The target here is small ribosomal subunit protein bS6 from the Parcubacteria group, and the binder is a 63-residue miniprotein. Every structure and every verdict on binding below was computed; none of it was measured at the bench.

Target sequence: MTQRYELMYILPPTLTEDEVPGATEKITNLLKDNGAEITKEVDLGKKRLAYPIEHHQYGYYRLLELSAEPSRLAKINSVLRLATNVMRHQIIVKPIKSQVTVEREQALRARLAVKRQQRAAAEAPSVSAPEPSPVSTPSLTPEELEKKIEKILEENPNV

Starting binder sequence: GDDDLPRITLEVDDDELPEGSSLSAALFAFQFSEPLRPRLKRKPPRFIVEIITENNTYTVYVN

Modelled complex:
């Protein structure tokens, strides 16, 4: 049974704009050859990276919506990791919710609600406008980024 | 499944992910995935970022 996934991948800035279509076509063919059907494609353009990758400050971002069988994802990830021009990729999964998953999500959401209330009581949040997308917040200082990373690691001690 | 991969759970307020979309989740996860990668215990080449909001759960496989 096929499911819908989203794939984000990043091409290096060493590619010229004329070379990008050929590189993206190669990736598209790689996906199709490994059982993916591409249902949507969004070109996000050249963007500054929040963290340098392979000493590059920029990359060409592309987002695809795929239909594929879950059993094909391991192969798809393997071929993308070996692809010459793919610096990084991520696959987003929307799994079919089971009763156990729903209960786990409810427990985590209850904890999030408590955590939000505690944060509000400790200090007034000063978010005065809707946050732009995470990509559009390159204004995080290295110190702010490091503090968020440390907080993430504290909240996930088994990693 | 892939329960063997390290899993990082991020509890995110809806205002930090205002559009509540998979695109927003992917971009949010990406800004932290590279700085996180060298900090993980075994420096795994792949891991999972699970983003949980009040209304949605996003599972992101970072490669």
């Amino acid at each position: 049974m096929t499911q819908r996934y989203e794939l984000m991948y990043i091409l290096p800035p060493t590619l010229t704009e004329d070379e990008v279509p050929g590189a993206t076509e190669k990736i598209t063919n790689l996906l199709k050859d490994n059982g993916a059907e591409i249902t949507k494609e969004v070109d996000l353009g050249k963007k500054r990276l929040a963290y340098p990758i392979e000493h590059h400050q920029y990359g060409y971002y592309r987002l695809l919506e795929l239909s594929a069988e879950p059993s094909r994802l391991a192969k798809i990830n393997s071929v993308l990791r070996l692809a010459t021009n793919v610096m990084r990729h991520q696959i987003i999964v929307k799994p079919i919710k089971s009763q156990v998953t729903v209960e786990r999500e409810q427990a985590l959401r209850a904890r999030l609600a408590v955590k939000r209330q505690q944060r509000a009581a400790a200090e007034a949040p000063s978010v005065s406008a809707p946050e732009p997308s995470p990509v559009s917040t390159p204004s995080l200082t290295p110190e702010e980024l490091e503090k968020k990373i440390e907080k993430i690691l504290e909240e996930n001690p088994n990693v | 499944g892939d329960d063997d991969l390290p899993r990082i759970t991020l509890e995110v307020d809806d205002d930090e992910l205002p559009e509540g979309s998979s695109l927003s989740a992917a971009l949010f996860a990406f800004q932290f995935s590279e700085p996180l990668r060298p900090r993980l215990k075994r420096k795994p080449p792949r891991f999972i970022v699970e983003i949980i909001t009040e209304n949605n759960t996003y599972t992101v496989y970072v490669n």

The starting design met the target in three places. Its last strand (T57 to N63) paired edge to edge with the target strand running from H89 to V93, through backbone hydrogen bonds at T59, Y61 and N63. Its one helix lay across a greasy patch of the target: A26 and F30 faced residues such as M8 and I10, while F32, P35, L36 and R39 leaned on the target helix around L145 to L153. Finally, the first strand and the loops reached the target's tail near N156 and V159, and a row of arginines that included R109, R111 and R116. Each trial below changed two residues of the working design, and a change was kept only if the prediction improved.

Trial 1 paired D2L, near the start of the chain, with T9I in the first strand. The pair was predicted to be neutral for binding, so the working design stayed as it was. D2 had touched nothing consistently, whereas L2 rested on the target's L73 and A74. At position 9, the backbone hydrogen bond to N156 disappeared. The small gain and the small loss may simply have offset each other.

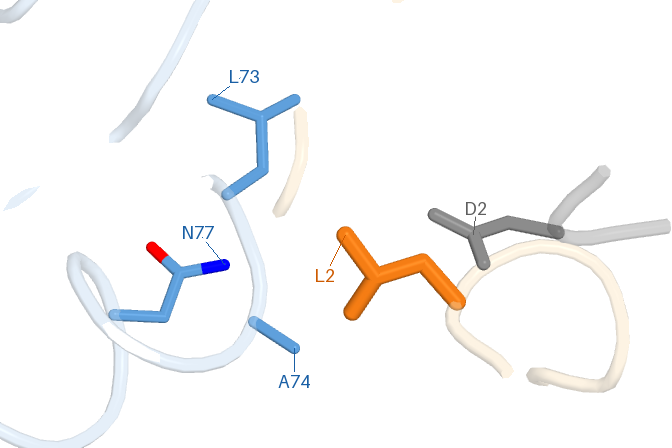
Close-up of D2L, with the old side chain in gray, the new one in orange and the target's L73, A74 and N77 in blue. Only one of the repeated predictions is pictured each time, with dashes for its possible hydrogen bonds; the text goes by what most predictions agree on, which may be fewer bonds.

Trial 2 brought F32I and P38E, both on the helix. One would have expected this variant to bind the target more tightly than the working design, and both mutations were carried forward. The contacts did not explain it: F32 had covered L145, K148, I149 and I152, while I32 kept only L145, and position 38 had no regular partner before or after. Proline fits poorly inside helices, so removing P38 may have helped, but the pair was never split.

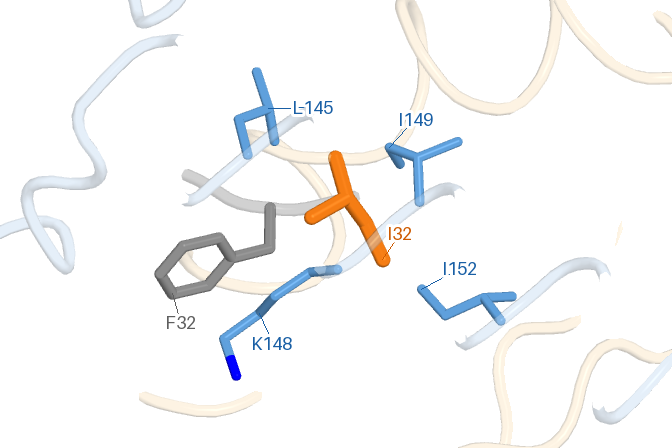
Close-up of F32I beside the target's L145, K148, I149 and I152.

Trial 3 combined E19D, in a loop, with R39F, late in the helix. In terms of predicted binding, the pair was a step backward from the working design and was dropped. Residue 19 had no target contact in either form. R39 had formed a salt bridge with E146 and lain against I149 and L153; F39 kept only L153. Losing a positive charge beside an acidic residue probably hurt.

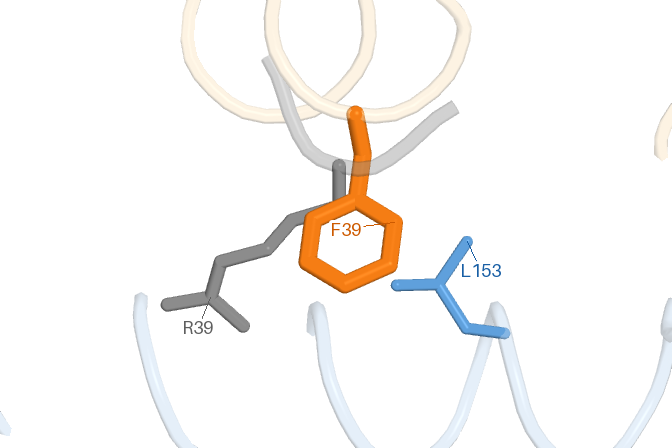
Close-up of R39F near the target's L153, with the old binder laid onto the new pose.

Trial 4 tested E19A with L36M, on the helix. The predicted effect was to weaken binding, and neither mutation was kept. M36 touched the same I149, I152 and L153 as L36 had, and residue 19 was still free of the target. Elsewhere, Q31 and S33 lost hydrogen bonds while E34 gained a salt bridge with R88. These mixed shifts do not account clearly for the result.

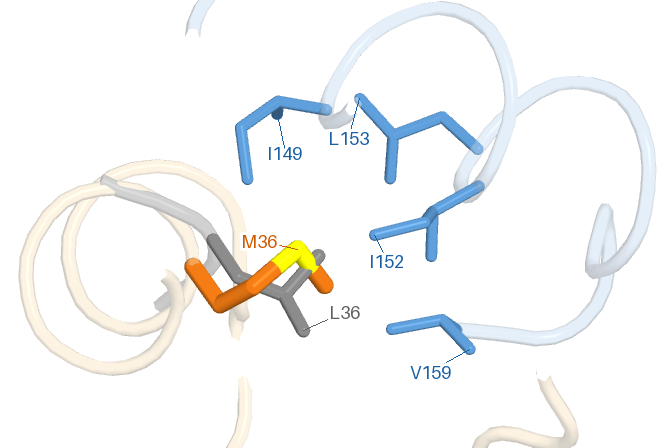
Close-up of L36M near the target's I149, I152, L153 and V159, with the old binder laid onto the new pose.

Trial 5 changed two helix residues facing the greasy patch, A26L and F30M. With both in the sequence, affinity was predicted to be higher, and they joined the working design. L26 kept A26's contacts with M8 and I92 and added side-chain packing on Q90. M30 gave up F30's contacts around L49 to I53 and settled against M8, I10, Y61 and Q90. Leucine's extra bulk over alanine may have filled this patch better, though the trial cannot say which mutation mattered.

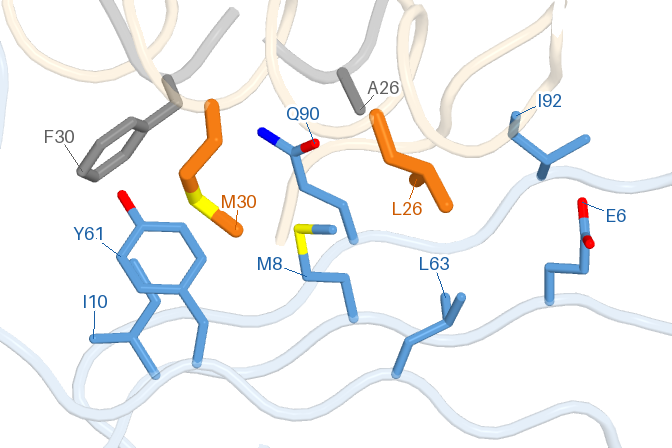
Close-up of A26L and F30M among the target's M8, I10, Y61, Q90 and I92.

Trial 6 put K41P and E54D into two loops. The pair was predicted to hurt binding, and the working design was unchanged. P41 made only slight contact with V159. D54 kept the backbone hydrogen bond to R109 and also formed a salt bridge with R116. On contacts alone, nothing here looks like a loss, so the result remains unexplained.

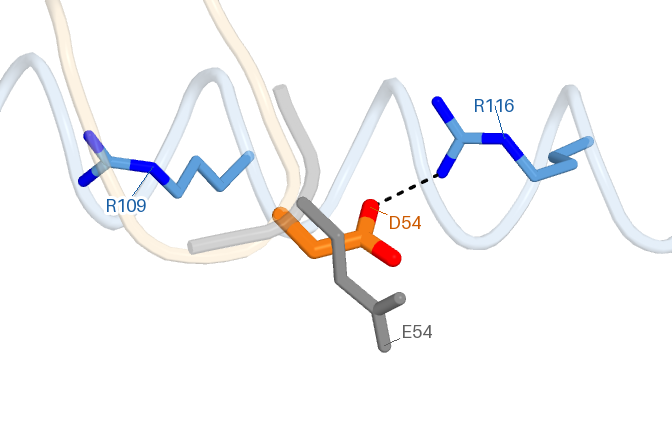
Close-up of E54D near the target's R109 and R116.

Trial 7 joined E34W and R37M, one helical turn apart. One would have expected this variant to bind far more weakly than the working design, and it was set aside. E34 had formed a salt bridge with R88 and touched Y51. W34 covered Y51, I53 and R88, and its side chain hydrogen-bonded to the backbone of P52. M37 lay against R88, which R37 had approached as a like charge. More surface was covered, but the acid facing R88 was gone, which is a likely part of the cost.

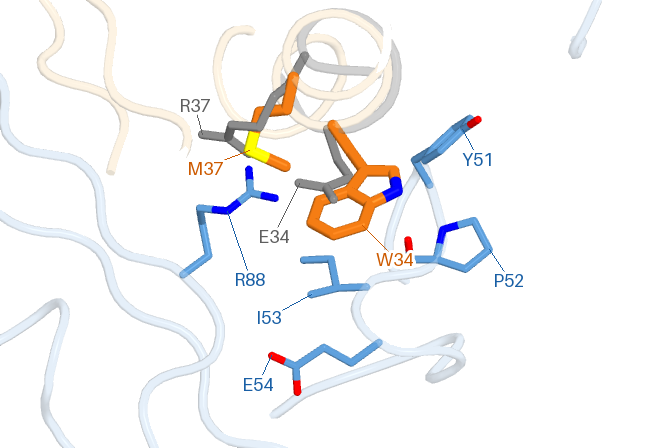
Close-up of E34W and R37M around the target's Y51, P52, I53 and R88.

Trial 8 made two modest swaps, I8V in the first strand and M30L in the helix. In terms of predicted binding, this was a step backward from the working design, so I8 and M30 stayed. V8 still met N156 and V159, and L30 still met M8, I10, Y61 and Q90, with an added backbone hydrogen bond to Q90. The contacts offer no explanation.

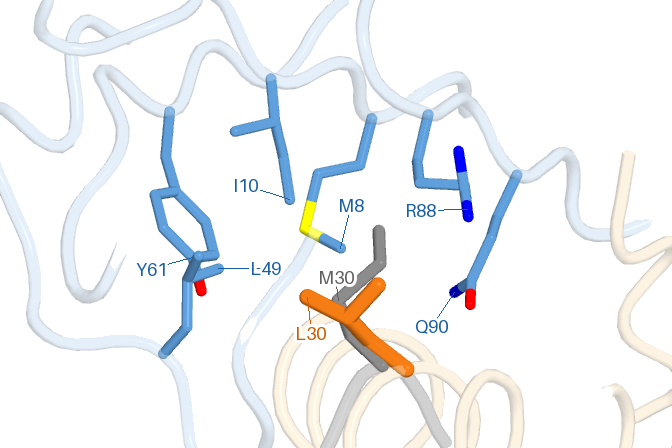
Close-up of M30L among the target's M8, I10, Y61 and Q90.

Trial 9 returned to M30L, this time with R37Q. The predicted effect was to weaken binding badly, and both mutations were rejected. L30 held its earlier neighbors and added R88, while Q37 made only glancing contact with R88. F28 lost K148 and L36 lost I152. Removing a positive charge near R88 might have been expected to help, so the size of the drop is not explained by the contacts.

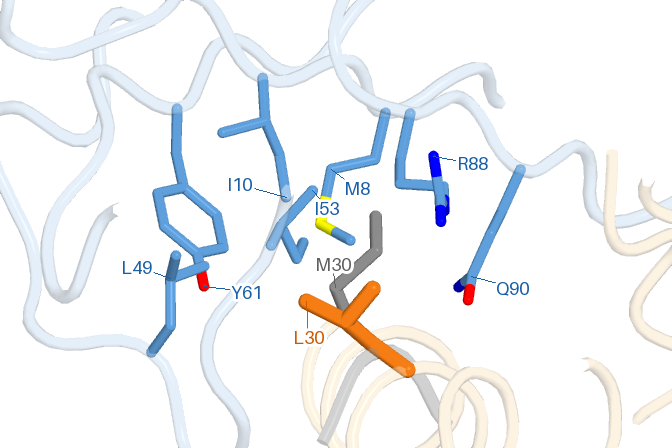
Close-up of M30L near the target's M8, I10, Y61, R88 and Q90.

Trial 10 introduced two aromatics, P35W at the helix and L40Y just beyond it. With these in the sequence, affinity was predicted to be far lower, and the working design stood. W35 kept Y51 and I149 but exchanged L145 for E146. Y40 left V159 for L153. The hydrogen bond from T9 to N156 and the salt bridge from E16 to K148 also vanished. The added bulk may have disturbed the surrounding fit.

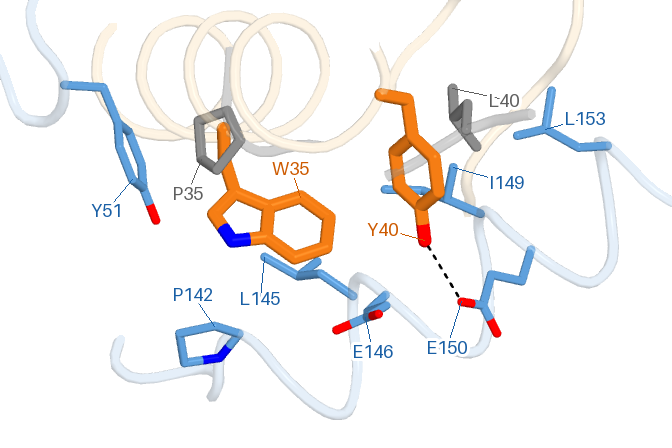
Close-up of P35W and L40Y near the target's Y51, L145, E146, I149 and L153, with the old binder laid onto the new pose.

Trial 11 tried N56R in a loop and V60P in the last strand. The pair was predicted to hurt binding severely and was not kept. N56 had made a backbone hydrogen bond to R109, and V60 had rested on Q90 and I92. The model could not place either replacement reliably, so their new contacts cannot be read. Proline is generally a poor fit within a paired strand, which may be part of the trouble.

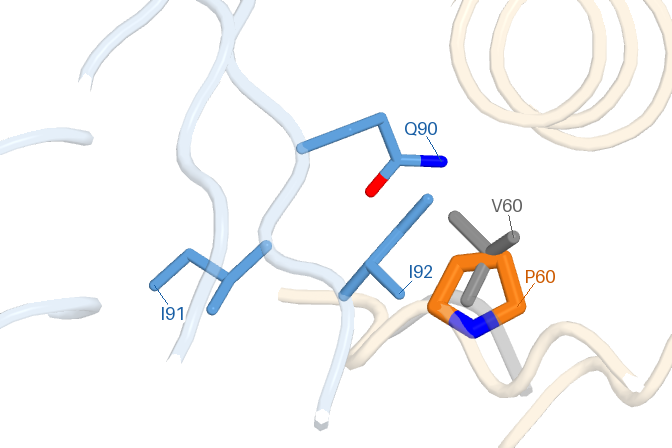
Close-up of V60P beside the target's Q90, I91 and I92.

Trial 12 set L27W and Q31V on the helix. One would have expected this variant to bind more weakly than the working design, which therefore kept L27 and Q31. W27 held on to Y61 but exchanged M8 for K47. V31 still touched A50, but lost the side-chain hydrogen bond to the backbone of L140. Valine's side chain cannot form such a bond, a plausible contributor.

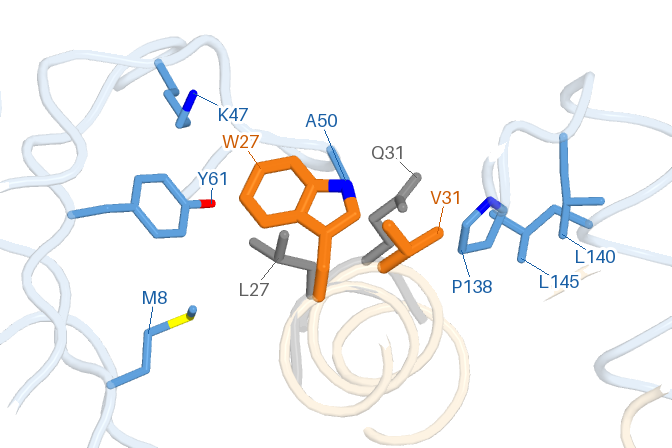
Close-up of L27W and Q31V near the target's M8, K47, A50, Y61 and L140.

Trial 13 removed two acids, with E11S in the first strand and E34P in the helix. In terms of predicted binding, this was a very large step backward from the working design, and both acids stayed. E11 had lain against L112, and E34 had paired with R88 and touched Y51. Neither new residue was modelled with confidence. Losing the negative charge opposite R88 again offers a likely, partial reason.

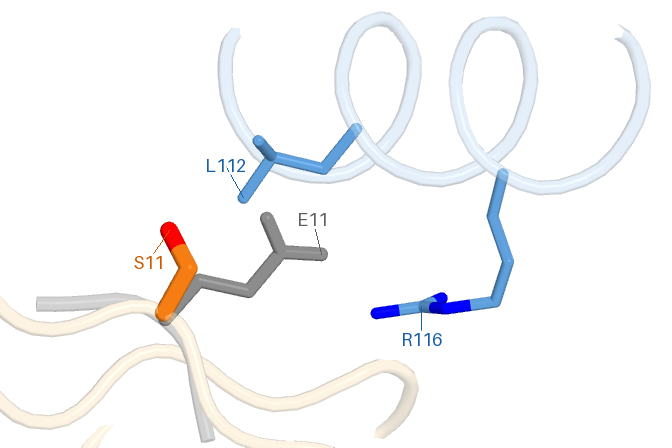
Close-up of E11S near the target's L112 and R116, with the variant laid onto the earlier design's pose.

Trial 14 brought back K41P, now beside R46E in another loop. The predicted effect was to strengthen binding, and both mutations entered the working design. P41 settled against V159. R46 had lain along R81, another arginine, and E46 formed a salt bridge with it instead. Swapping a like charge for an opposite one is a sensible explanation, though K41P's share is unknown.

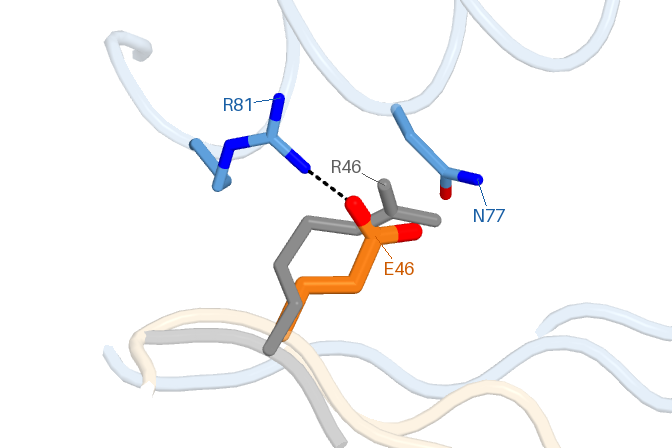
Close-up of R46E beside the target's N77 and R81.

Trial 15 altered the helix's greasy side with L23E and L27F. With both in the sequence, affinity was predicted to be lower, and neither was adopted. L23 had lightly brushed M8, L44 and L63; E23 stayed against L63 alone. F27 lost M8 but reached K47, T137 and P138 while keeping Y61. A charged glutamate among greasy residues probably counted against the pair, despite the new contacts.

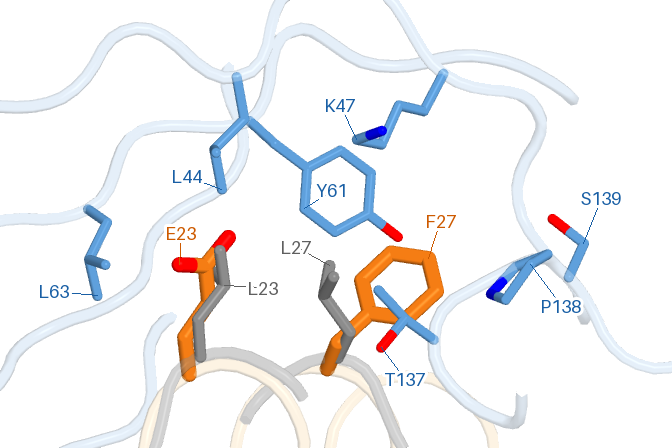
Close-up of L23E and L27F near the target's L44, K47, Y61, L63, T137 and P138.

Trial 16 revisited T9I and E54D, this time together. The pair was predicted to hurt binding, so T9 and E54 stayed. I9 kept the backbone hydrogen bond to N156. D54 kept its own to R109 but lost A113 and the salt bridge with R116, which D13 picked up instead. Aspartate is shorter than glutamate, so its hold on R116 may be less dependable, even though it made that contact in trial 6.

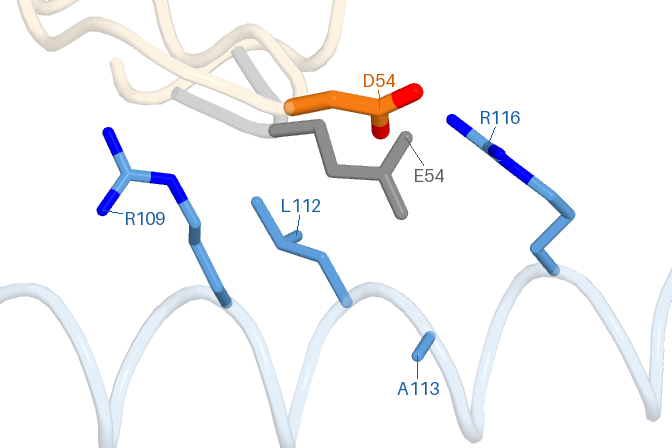
Close-up of E54D near the target's R109, L112, A113 and R116.

The best design was therefore the one from trial 14, carrying A26L, F30M, F32I, P38E, K41P and R46E. It was predicted to bind far better than the starting design.

Final binder sequence: GDDDLPRITLEVDDDELPEGSSLSALLFAMQISEPLRERLPRKPPEFIVEIITENNTYTVYVN

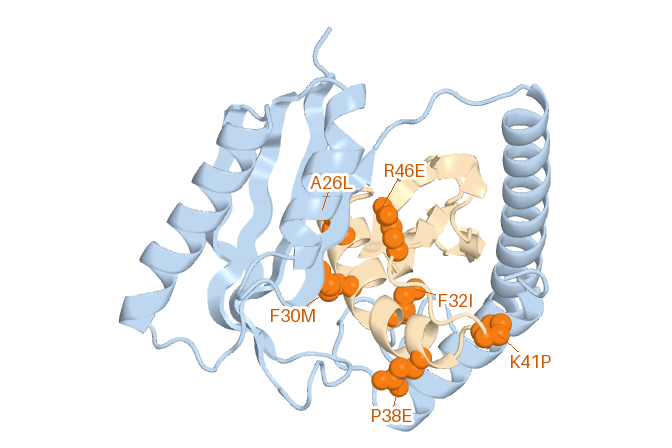
The whole final complex, with the target in pale blue, the binder in pale orange and the side chains that differ from the start as orange spheres.

What did the predictions favor against this target? First, a clean strand edge: T59, Y61 and N63 paired with H89 to V93 through their backbones, and the one proline tried there, V60P, came with a steep loss, though N56R was changed too.

Second, a helix with flexible, greasy side chains of moderate size over M8, I10, Y61 and I92. L26, L27 and M30 filled that role. Tryptophan and phenylalanine at 27, and leucine at 30, all appeared in losing pairs. Further along, P35, L36 and R39 suited the helix around E146 to L153, with R39 adding a positive charge for E146 and E150.

Third, acids facing the target's arginines: E34 for R88, E46 for R81, E11 for R111 and E54 for R116. Both replacements of E34 were costly. R37 is a puzzle, since it sits near R88 yet did badly both times it was replaced, always alongside another mutation.

The things to avoid are bulky aromatics forced into the helix contacts, proline within paired strands, charge in the greasy patch, and the loss of a well-placed acid. Because every trial changed two residues at once, these are leanings rather than proofs, and contact counts alone were a poor guide to the predicted result.